Side-chain choices for a nanobody against ferredoxin-thioredoxin reductase

How does a binder cover a surface where nonpolar side chains lie among charged and polar ones? Burying hydrocarbon is generally favorable, but a polar group stripped of water needs a new partner. This site, formed by helices and loops of the catalytic chain of a eukaryotic ferredoxin-thioredoxin reductase, poses both tasks at once.

Target sequence: MDLKNTKKVAQKNKLEKGTRIKEMHNFAELYAKKTNTFFCLDPSITSVIISGLADYKERYELPLCPCRNFRSERVEIELNFWICPCVAMRERKECHCKLFVRPEDPDASQTQKIPLSTVYHNLIYNLYT

Starting nanobody: EVQLLESGGGEVQPGGSLRLSCAASGYSLRLNNMSWYRQAPGKQREWVSVIKLTGDTEYAESVKGRFTISRDNAKNTLYLQMSSLRAEDTAVYYCAKYRGLLYKEDYEDVDYWGQGTLVTVKP

The predicted pose of the binder on its target:
Amino acid sequence: MDLKNTKKVAQKNKLEKGTRIKEMHNFAELYAKKTNTFFCLDPSITSVIISGLADYKERYELPLCPCRNFRSERVEIELNFWICPCVAMRERKECHCKLFVRPEDPDASQTQKIPLSTVYHNLIYNLYT
Amino acid sequence: EVQLLESGGGEVQPGGSLRLSCAASGYSLRLNNMSWYRQAPGKQREWVSVIKLTGDTEYAESVKGRFTISRDNAKNTLYLQMSSLRAEDTAVYYCAKYRGLLYKEDYEDVDYWGQGTLVTVKP
């Protein structure tokens, strides 16, 4: 394996993951505002779920729910039941991941925003601690 | 550094009970999916149970109704309460941390393993 090609592929994958995190972060803030739902009191939860959505979007081109276990991701993509925002969230504002929380839920924060730097900080912290 | 340390294994009679513990360090247990696996001599390592960051639990059919996975987030510790033990439950039990939120029951996505704790159910 060519060492130069291996570094180029690894560098591309790192940039692609960062782009997907930015996409899912932007989606989450816009959707919370649109639906009048809030992020979780614990911003570490919000950060981990955004990263999980980014992982699915990177792997399968669509952000499947990271809190579900899928026997076949390709089948779930066709069904469009668990692509975020899932049917439960679209119809009833029910997000089991607690990415989007109804304002009356005791787990709800008062914010629909999370700095992207906070997302990255929490993800790095979880990786190394 | 992530470290996982299992304890609580030992010898027990059929029908008996044991509680396994897995002390995690270097990692926040509540932000992750965690599993117990087991490996009997000469067999492949098999999935036993998972607790998800949401608190949801799942069990292999062979242990459903007899085993309970739980966690104490304040102690950063994973548990497996085993009851109604049978000879077929004899194995080394491992706790496992997954690489991210994506996981499958085969151990492809496991990032870290404990050293294991031996459970022996006497015939």

All structures and binding effects here are computed, not measured. Residues are numbered sequentially along each chain, without an antibody numbering scheme. Each candidate carries replacements in the nanobody's binding loops, CDR1 to CDR3, and is compared with the parent, the best design so far.

Problem. Binder Thr54, in CDR2, rests against target Cys67 and His96. What does p.Thr54Met do?

Solution. The candidate is a far better predicted binder and becomes the parent. Met54 keeps both partners and reaches target Cys97, so a longer, flexible, nonpolar side chain probably fits these loops better. Elsewhere, binder Lys52 gains a hydrogen bond to the backbone of target Arg68, while binder Leu31 leaves target Ile45.

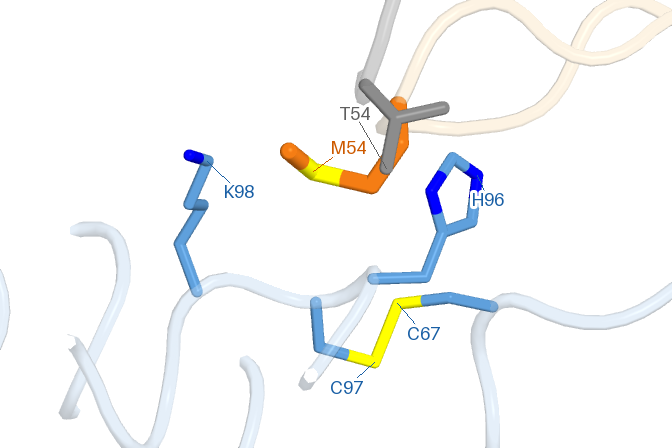
In p.Thr54Met, the old side chain is gray and the new one orange, with target Cys67, His96, Cys97 and Lys98 in blue. Each close-up shows one of several predicted models, with close polar atoms joined by dashes; some don't hold up in repeat predictions, and the text doesn't count them.

Problem. Binder Gly26, in CDR1, grazes target Leu127, while binder Leu101, in CDR3, nestles among target Val48, Ile49, Gly52 and Pro66. How does p.Gly26Asp/p.Leu101Trp fare?

Solution. It ranks far lower, and no reliable complex emerges. Tryptophan may be too bulky for that patch, or aspartate may disturb CDR1, but the two effects cannot be separated.

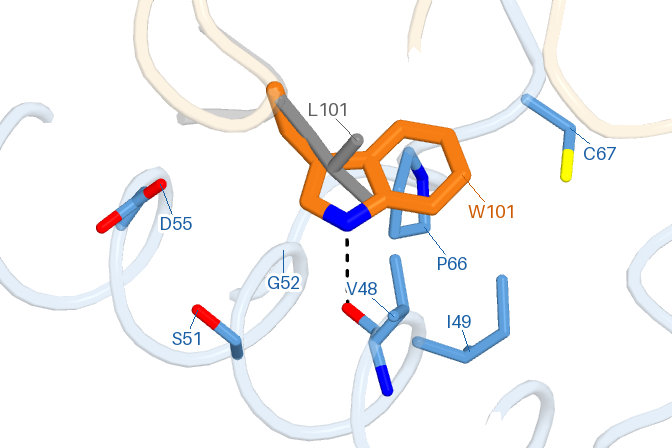
The replacement p.Leu101Trp is shown with target Val48, Ile49, Gly52 and Pro66.

Problem. Binder Gly26 has only its glancing contact, and binder Arg99, in CDR3, has no steady target partner. What follows from p.Gly26Ile/p.Arg99Ser?

Solution. The pair is predicted to be severely damaging. The nanobody cannot be placed with confidence, so contacts offer no explanation. Either original residue might help shape its loop.

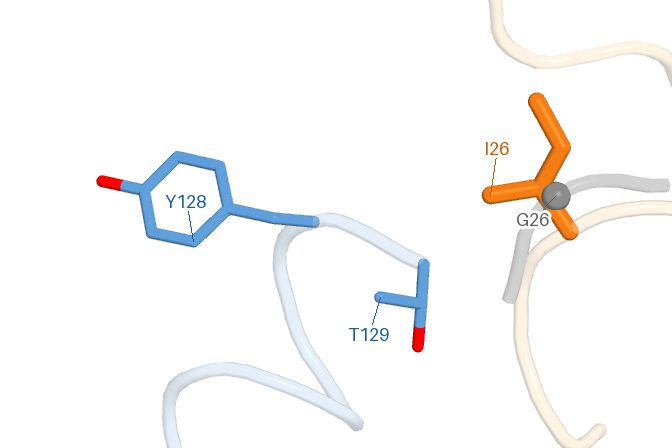
The replacement p.Gly26Ile is shown with target Tyr128 and Thr129.

Problem. In CDR3, binder Leu102 lies against target Asp55, Tyr56 and Arg59. What happens with p.Leu102Gly?

Solution. This is a far poorer predicted binder, with no dependable bound arrangement. Glycine removes the side chain and frees the backbone, so lost packing on the target helix and a looser loop are both plausible causes.

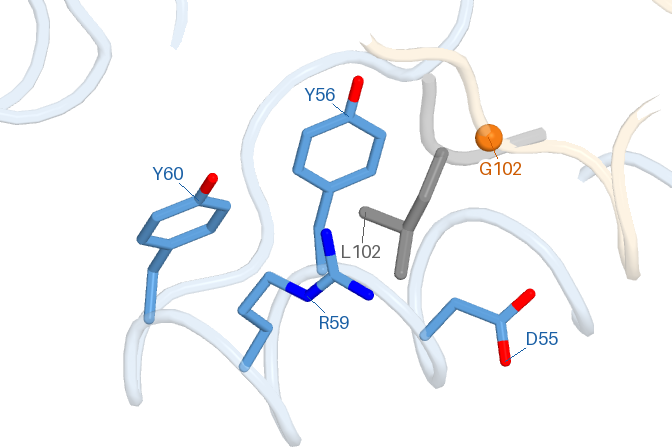
The p.Leu102Gly candidate is laid onto the parent's pose beside target Asp55, Tyr56, Arg59 and Tyr60.

Problem. Binder Tyr107, in CDR3, makes no lasting contact with the target. Where does p.Tyr107Ala rank?

Solution. It ranks higher and is carried forward. Ala107 has no steady partner either, but neighboring binder Glu108 gains a salt bridge to target Arg59. The benefit seems indirect, perhaps from the loop settling differently without the ring, and the bridge need not be its cause.

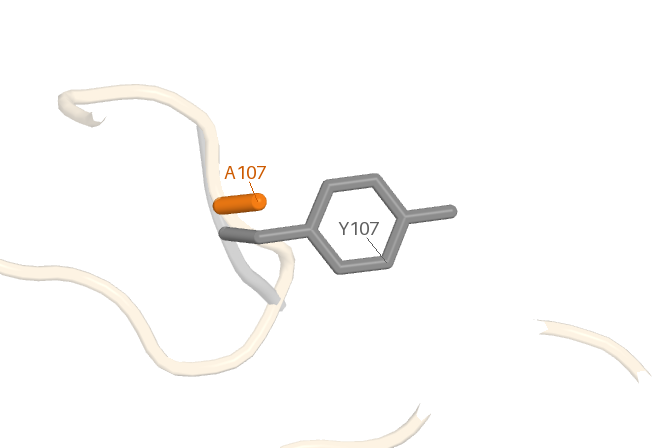
The replacement p.Tyr107Ala is shown with no target residue close enough to draw.

Problem. In CDR1, binder Gly26 still skims target Leu127, and binder Asn32 has no regular target contact. What does p.Gly26Ile/p.Asn32Leu bring?

Solution. The result is a poorer predicted binder. Ile26 only brushes target Tyr128 and Thr129, and Leu32 finds no partner. Binder Tyr27 loses target Leu127, binder Leu101 loses target Ile49, and the salt bridge from binder Glu108 disappears. Every candidate replacing Gly26 falls back, suggesting that the loop needs glycine's conformational freedom, although each also carries a second replacement.

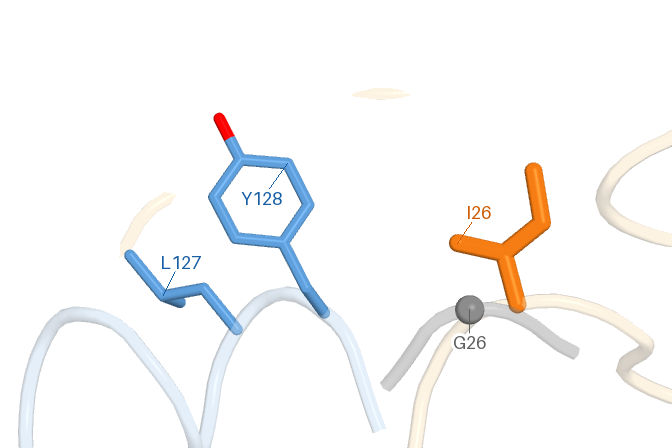
The replacement p.Gly26Ile appears beside target Leu127 and Tyr128.

Problem. Binder Glu58, in CDR2, just reaches target Asn69, and binder Glu108, in CDR3, pairs with target Arg59. How does p.Glu58Tyr/p.Glu108Arg compare?

Solution. The combination is predicted to be advantageous, and both replacements enter the parent. Tyr58 lies against target Asn69, and binder Met54 adds target Lys98. However, Arg108 puts a positive charge near target Arg59, and hydrogen bonds to target Tyr60 and the target Pro66 backbone are lost. The added packing may outweigh these costs, but neither replacement can be credited alone.

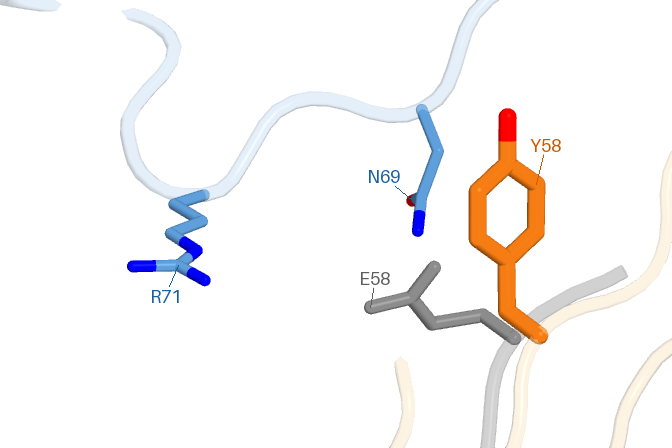
The replacement p.Glu58Tyr appears beside target Asn69 and Arg71.

Problem. Binder Leu102 still covers target Asp55, Tyr56 and Arg59. What is the effect of p.Leu102Lys?

Solution. The candidate ranks far lower. Lys102 keeps only target Asp55, and binder Ser28 loses its backbone hydrogen bond with target Asn126. Taken with the glycine result, this suggests that the helix favors a nonpolar partner here despite its charged residues.

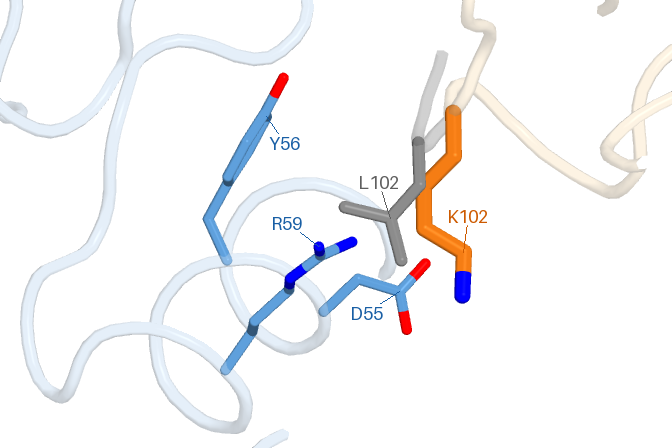
The replacement p.Leu102Lys is drawn with target Asp55, Tyr56 and Arg59.

Problem. Binder Ser28, in CDR1, bonds backbone to backbone with target Asn126, and binder Leu101 contacts target Val48, Ile49, Gly52 and Pro66. What comes of p.Ser28Thr/p.Leu101Asn?

Solution. Together they are predicted to be damaging. Thr28 loses the hydrogen bond. Asn101 retains only target Gly52 of those partners, though its backbone bonds to target Asp55. A polar amide probably suits this nonpolar patch poorly, but Thr28 may share the blame.

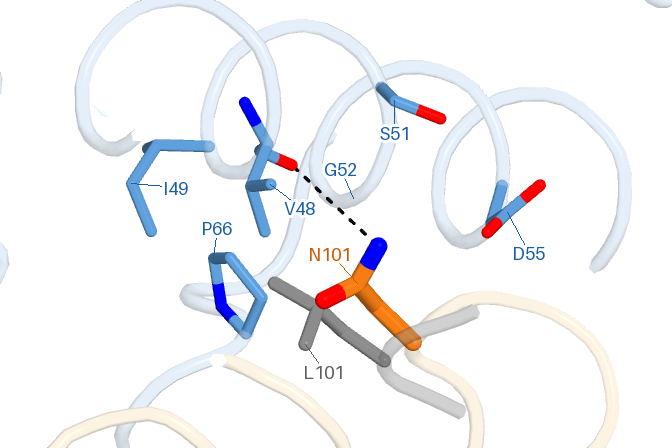
The replacement p.Leu101Asn is drawn with target Val48, Ile49, Gly52, Asp55 and Pro66.

Problem. Binder Leu31, in CDR1, sits against target Ser44, Ile45, Val48 and Asn126. How does p.Leu31Gln rank?

Solution. It ranks lower. Gln31 hydrogen-bonds to target Ser44 and stays against target Asn126, but gives up target Ile45 and Val48. The new bond apparently fails to repay the lost hydrophobic contact.

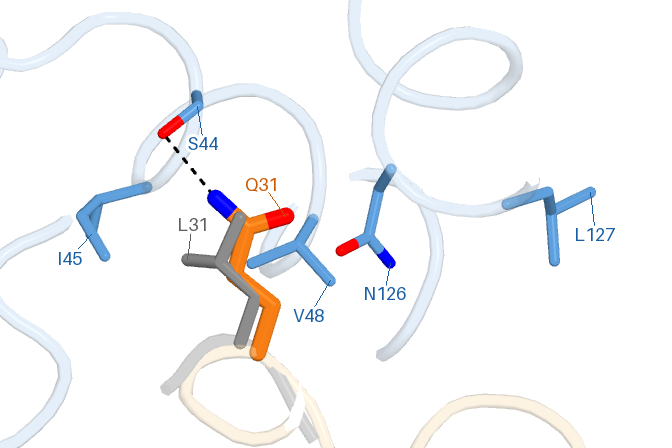
Target Ser44, Ile45, Val48 and Asn126 are shown around p.Leu31Gln.

Problem. In CDR2, binder Asp56 touches and hydrogen-bonds to target His96, while binder Tyr58 leans on target Asn69. What does p.Asp56Gly/p.Tyr58Asp do?

Solution. It yields a poorer predicted binder. Both new residues merely graze target Asn69, and binder Met54 loses target Lys98, although binder Lys52 gains packing with target Arg68 and Asn69. Losing the bond to target His96 is a plausible cost, but it is not tested alone.

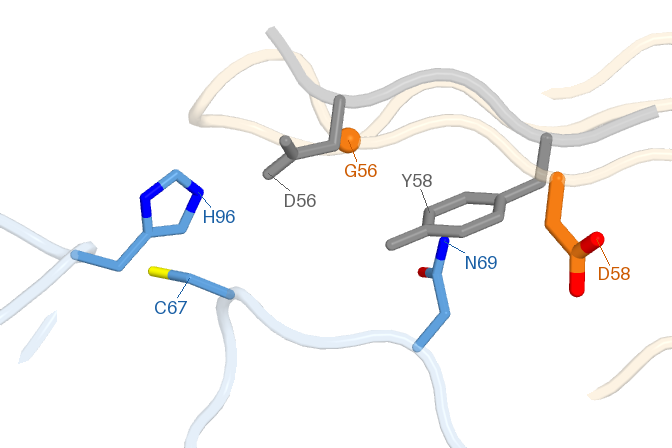
The pair p.Asp56Gly/p.Tyr58Asp is shown with target Cys67, Asn69 and His96.

Problem. Binder Leu53, in CDR2, touches target Ile49. What should we expect of p.Leu53Phe?

Solution. The replacement is predicted to be damaging. Phe53 adds target Pro66 and Cys67, but binder Met54 loses target Cys67 and His96. The ring seems to gain its contacts by displacing its neighbor.

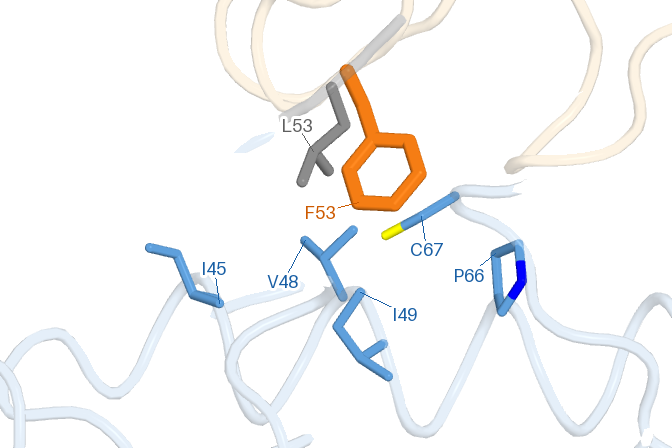
Target Ile49, Pro66 and Cys67 are among the residues drawn around p.Leu53Phe.

Problem. Binder Tyr103, in CDR3, makes only faint contact with target Tyr56 and Asn69. How does p.Tyr103Met fare?

Solution. It is predicted to be tolerated, ranking about level, and the parent stays. Met103 brushes the same residues, suggesting that little depends on this side chain.

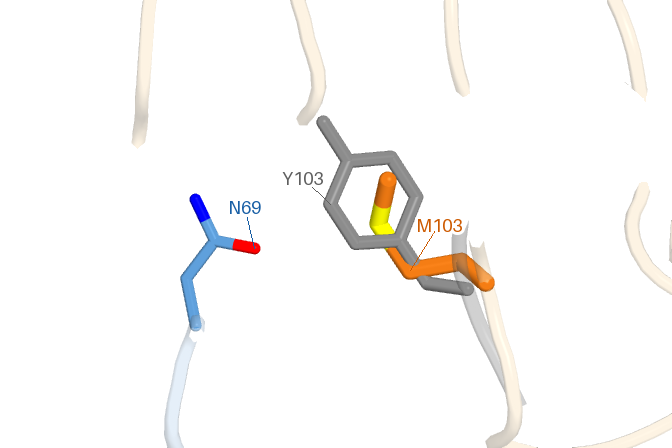
The replacement p.Tyr103Met appears beside target Asn69.

Problem. Binder Tyr58 rests on target Asn69, and binder Tyr103 skims target Tyr56 and Asn69. What about p.Tyr58Asp/p.Tyr103Phe?

Solution. The ranking hardly moves, and the parent is kept. Asp58 hydrogen-bonds to target Asn69, Phe103 settles against that same residue, and binder Asp56 gains a salt bridge to target Arg68. These contacts may compensate for the missing ring. Since Asp58 is accepted here, suspicion for the earlier decline leans toward Gly56.

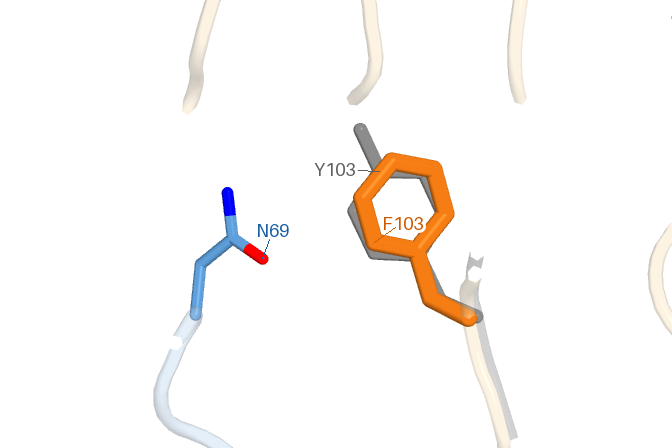
The replacement p.Tyr103Phe appears beside target Asn69.

Problem. Binder Lys104, in CDR3, forms a salt bridge with target Glu73. What does p.Lys104Arg change?

Solution. The candidate is a comparable predicted binder and is not adopted. Arg104 makes the same bridge, so either positive side chain appears to serve.

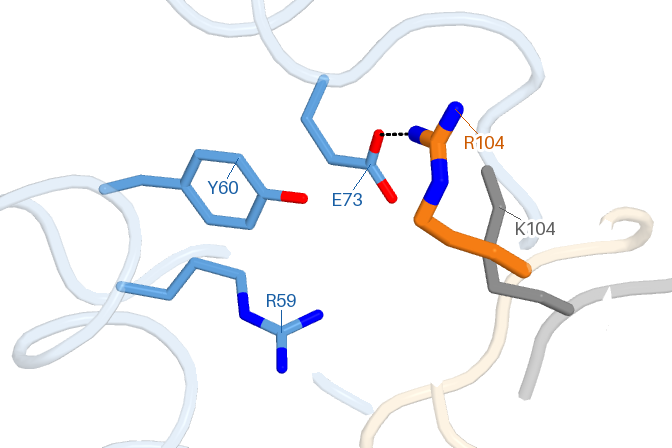
The replacement p.Lys104Arg is shown with target Arg59, Tyr60 and Glu73.

Problem. Binder Arg30, in CDR1, forms a salt bridge with target Asp42. Where does p.Arg30Gly land?

Solution. It ranks about level with the parent, which remains. The bridge goes, as does the backbone bond from binder Ser28, but binder Leu31, Asn32 and Leu101 all gain contact with target Tyr128. That rearrangement may offset the losses.

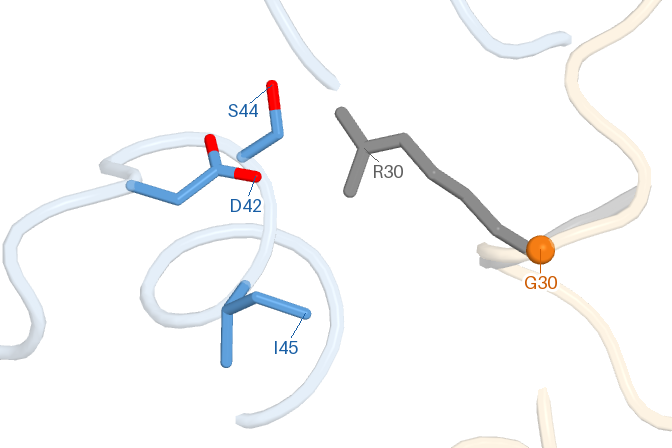
The replacement p.Arg30Gly is drawn with target Asp42, Ser44 and Ile45.

Problem. With binder Arg30 still paired to target Asp42, what follows from p.Arg30His?

Solution. Histidine is predicted to be tolerated, with no clear gain, so arginine stays. His30 holds no steady target contact. As with glycine, the bridge is lost at no evident cost, perhaps because water satisfies these charges almost as well.

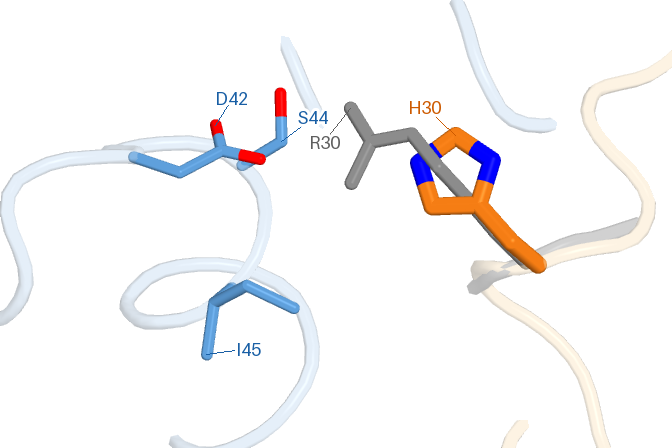
The replacement p.Arg30His is drawn with target Asp42, Ser44 and Ile45.

The best design overall carries p.Thr54Met/p.Glu58Tyr/p.Tyr107Ala/p.Glu108Arg. It is a far better predicted binder than the start, and its interface is modelled with confidence.

Final nanobody: EVQLLESGGGEVQPGGSLRLSCAASGYSLRLNNMSWYRQAPGKQREWVSVIKLMGDTYYAESVKGRFTISRDNAKNTLYLQMSSLRAEDTAVYYCAKYRGLLYKEDARDVDYWGQGTLVTVKP

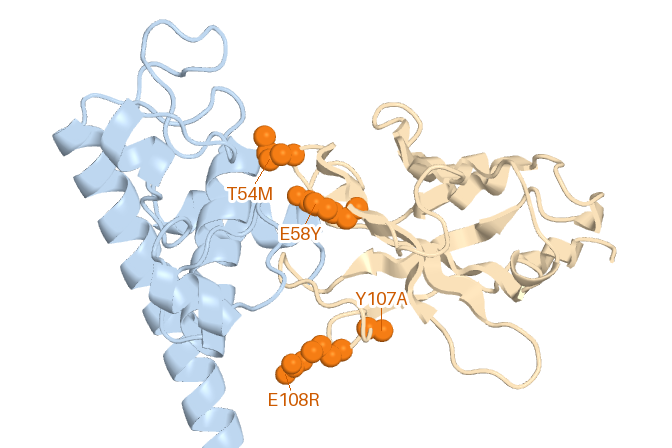
The final complex is shown with the target pale blue, the binder pale orange and the side chains that differ from the start as orange spheres.

What, then, does this target want? The predictions favor nonpolar side chains of moderate size. Binder Met54 spans target Cys67 and His96 to Lys98. Binder Leu31 and Leu101 cover the helical patch of target Ile45, Val48 and Ile49, and binder Leu102 lies along target Asp55, Tyr56 and Arg59. Alanine is preferred to tyrosine at binder position 107, while binder Tyr58 and Arg108 are supported only as a pair. Binder positions 30 and 103 allow some variety, and position 104 accepts lysine or arginine opposite target Glu73.

In the binder, the predictions disfavor glycine or lysine at 102, glutamine at 31 and phenylalanine at 53. On the less certain evidence of paired replacements, they also favor keeping Gly26, Ser28 and Asp56, and avoiding tryptophan or asparagine at 101.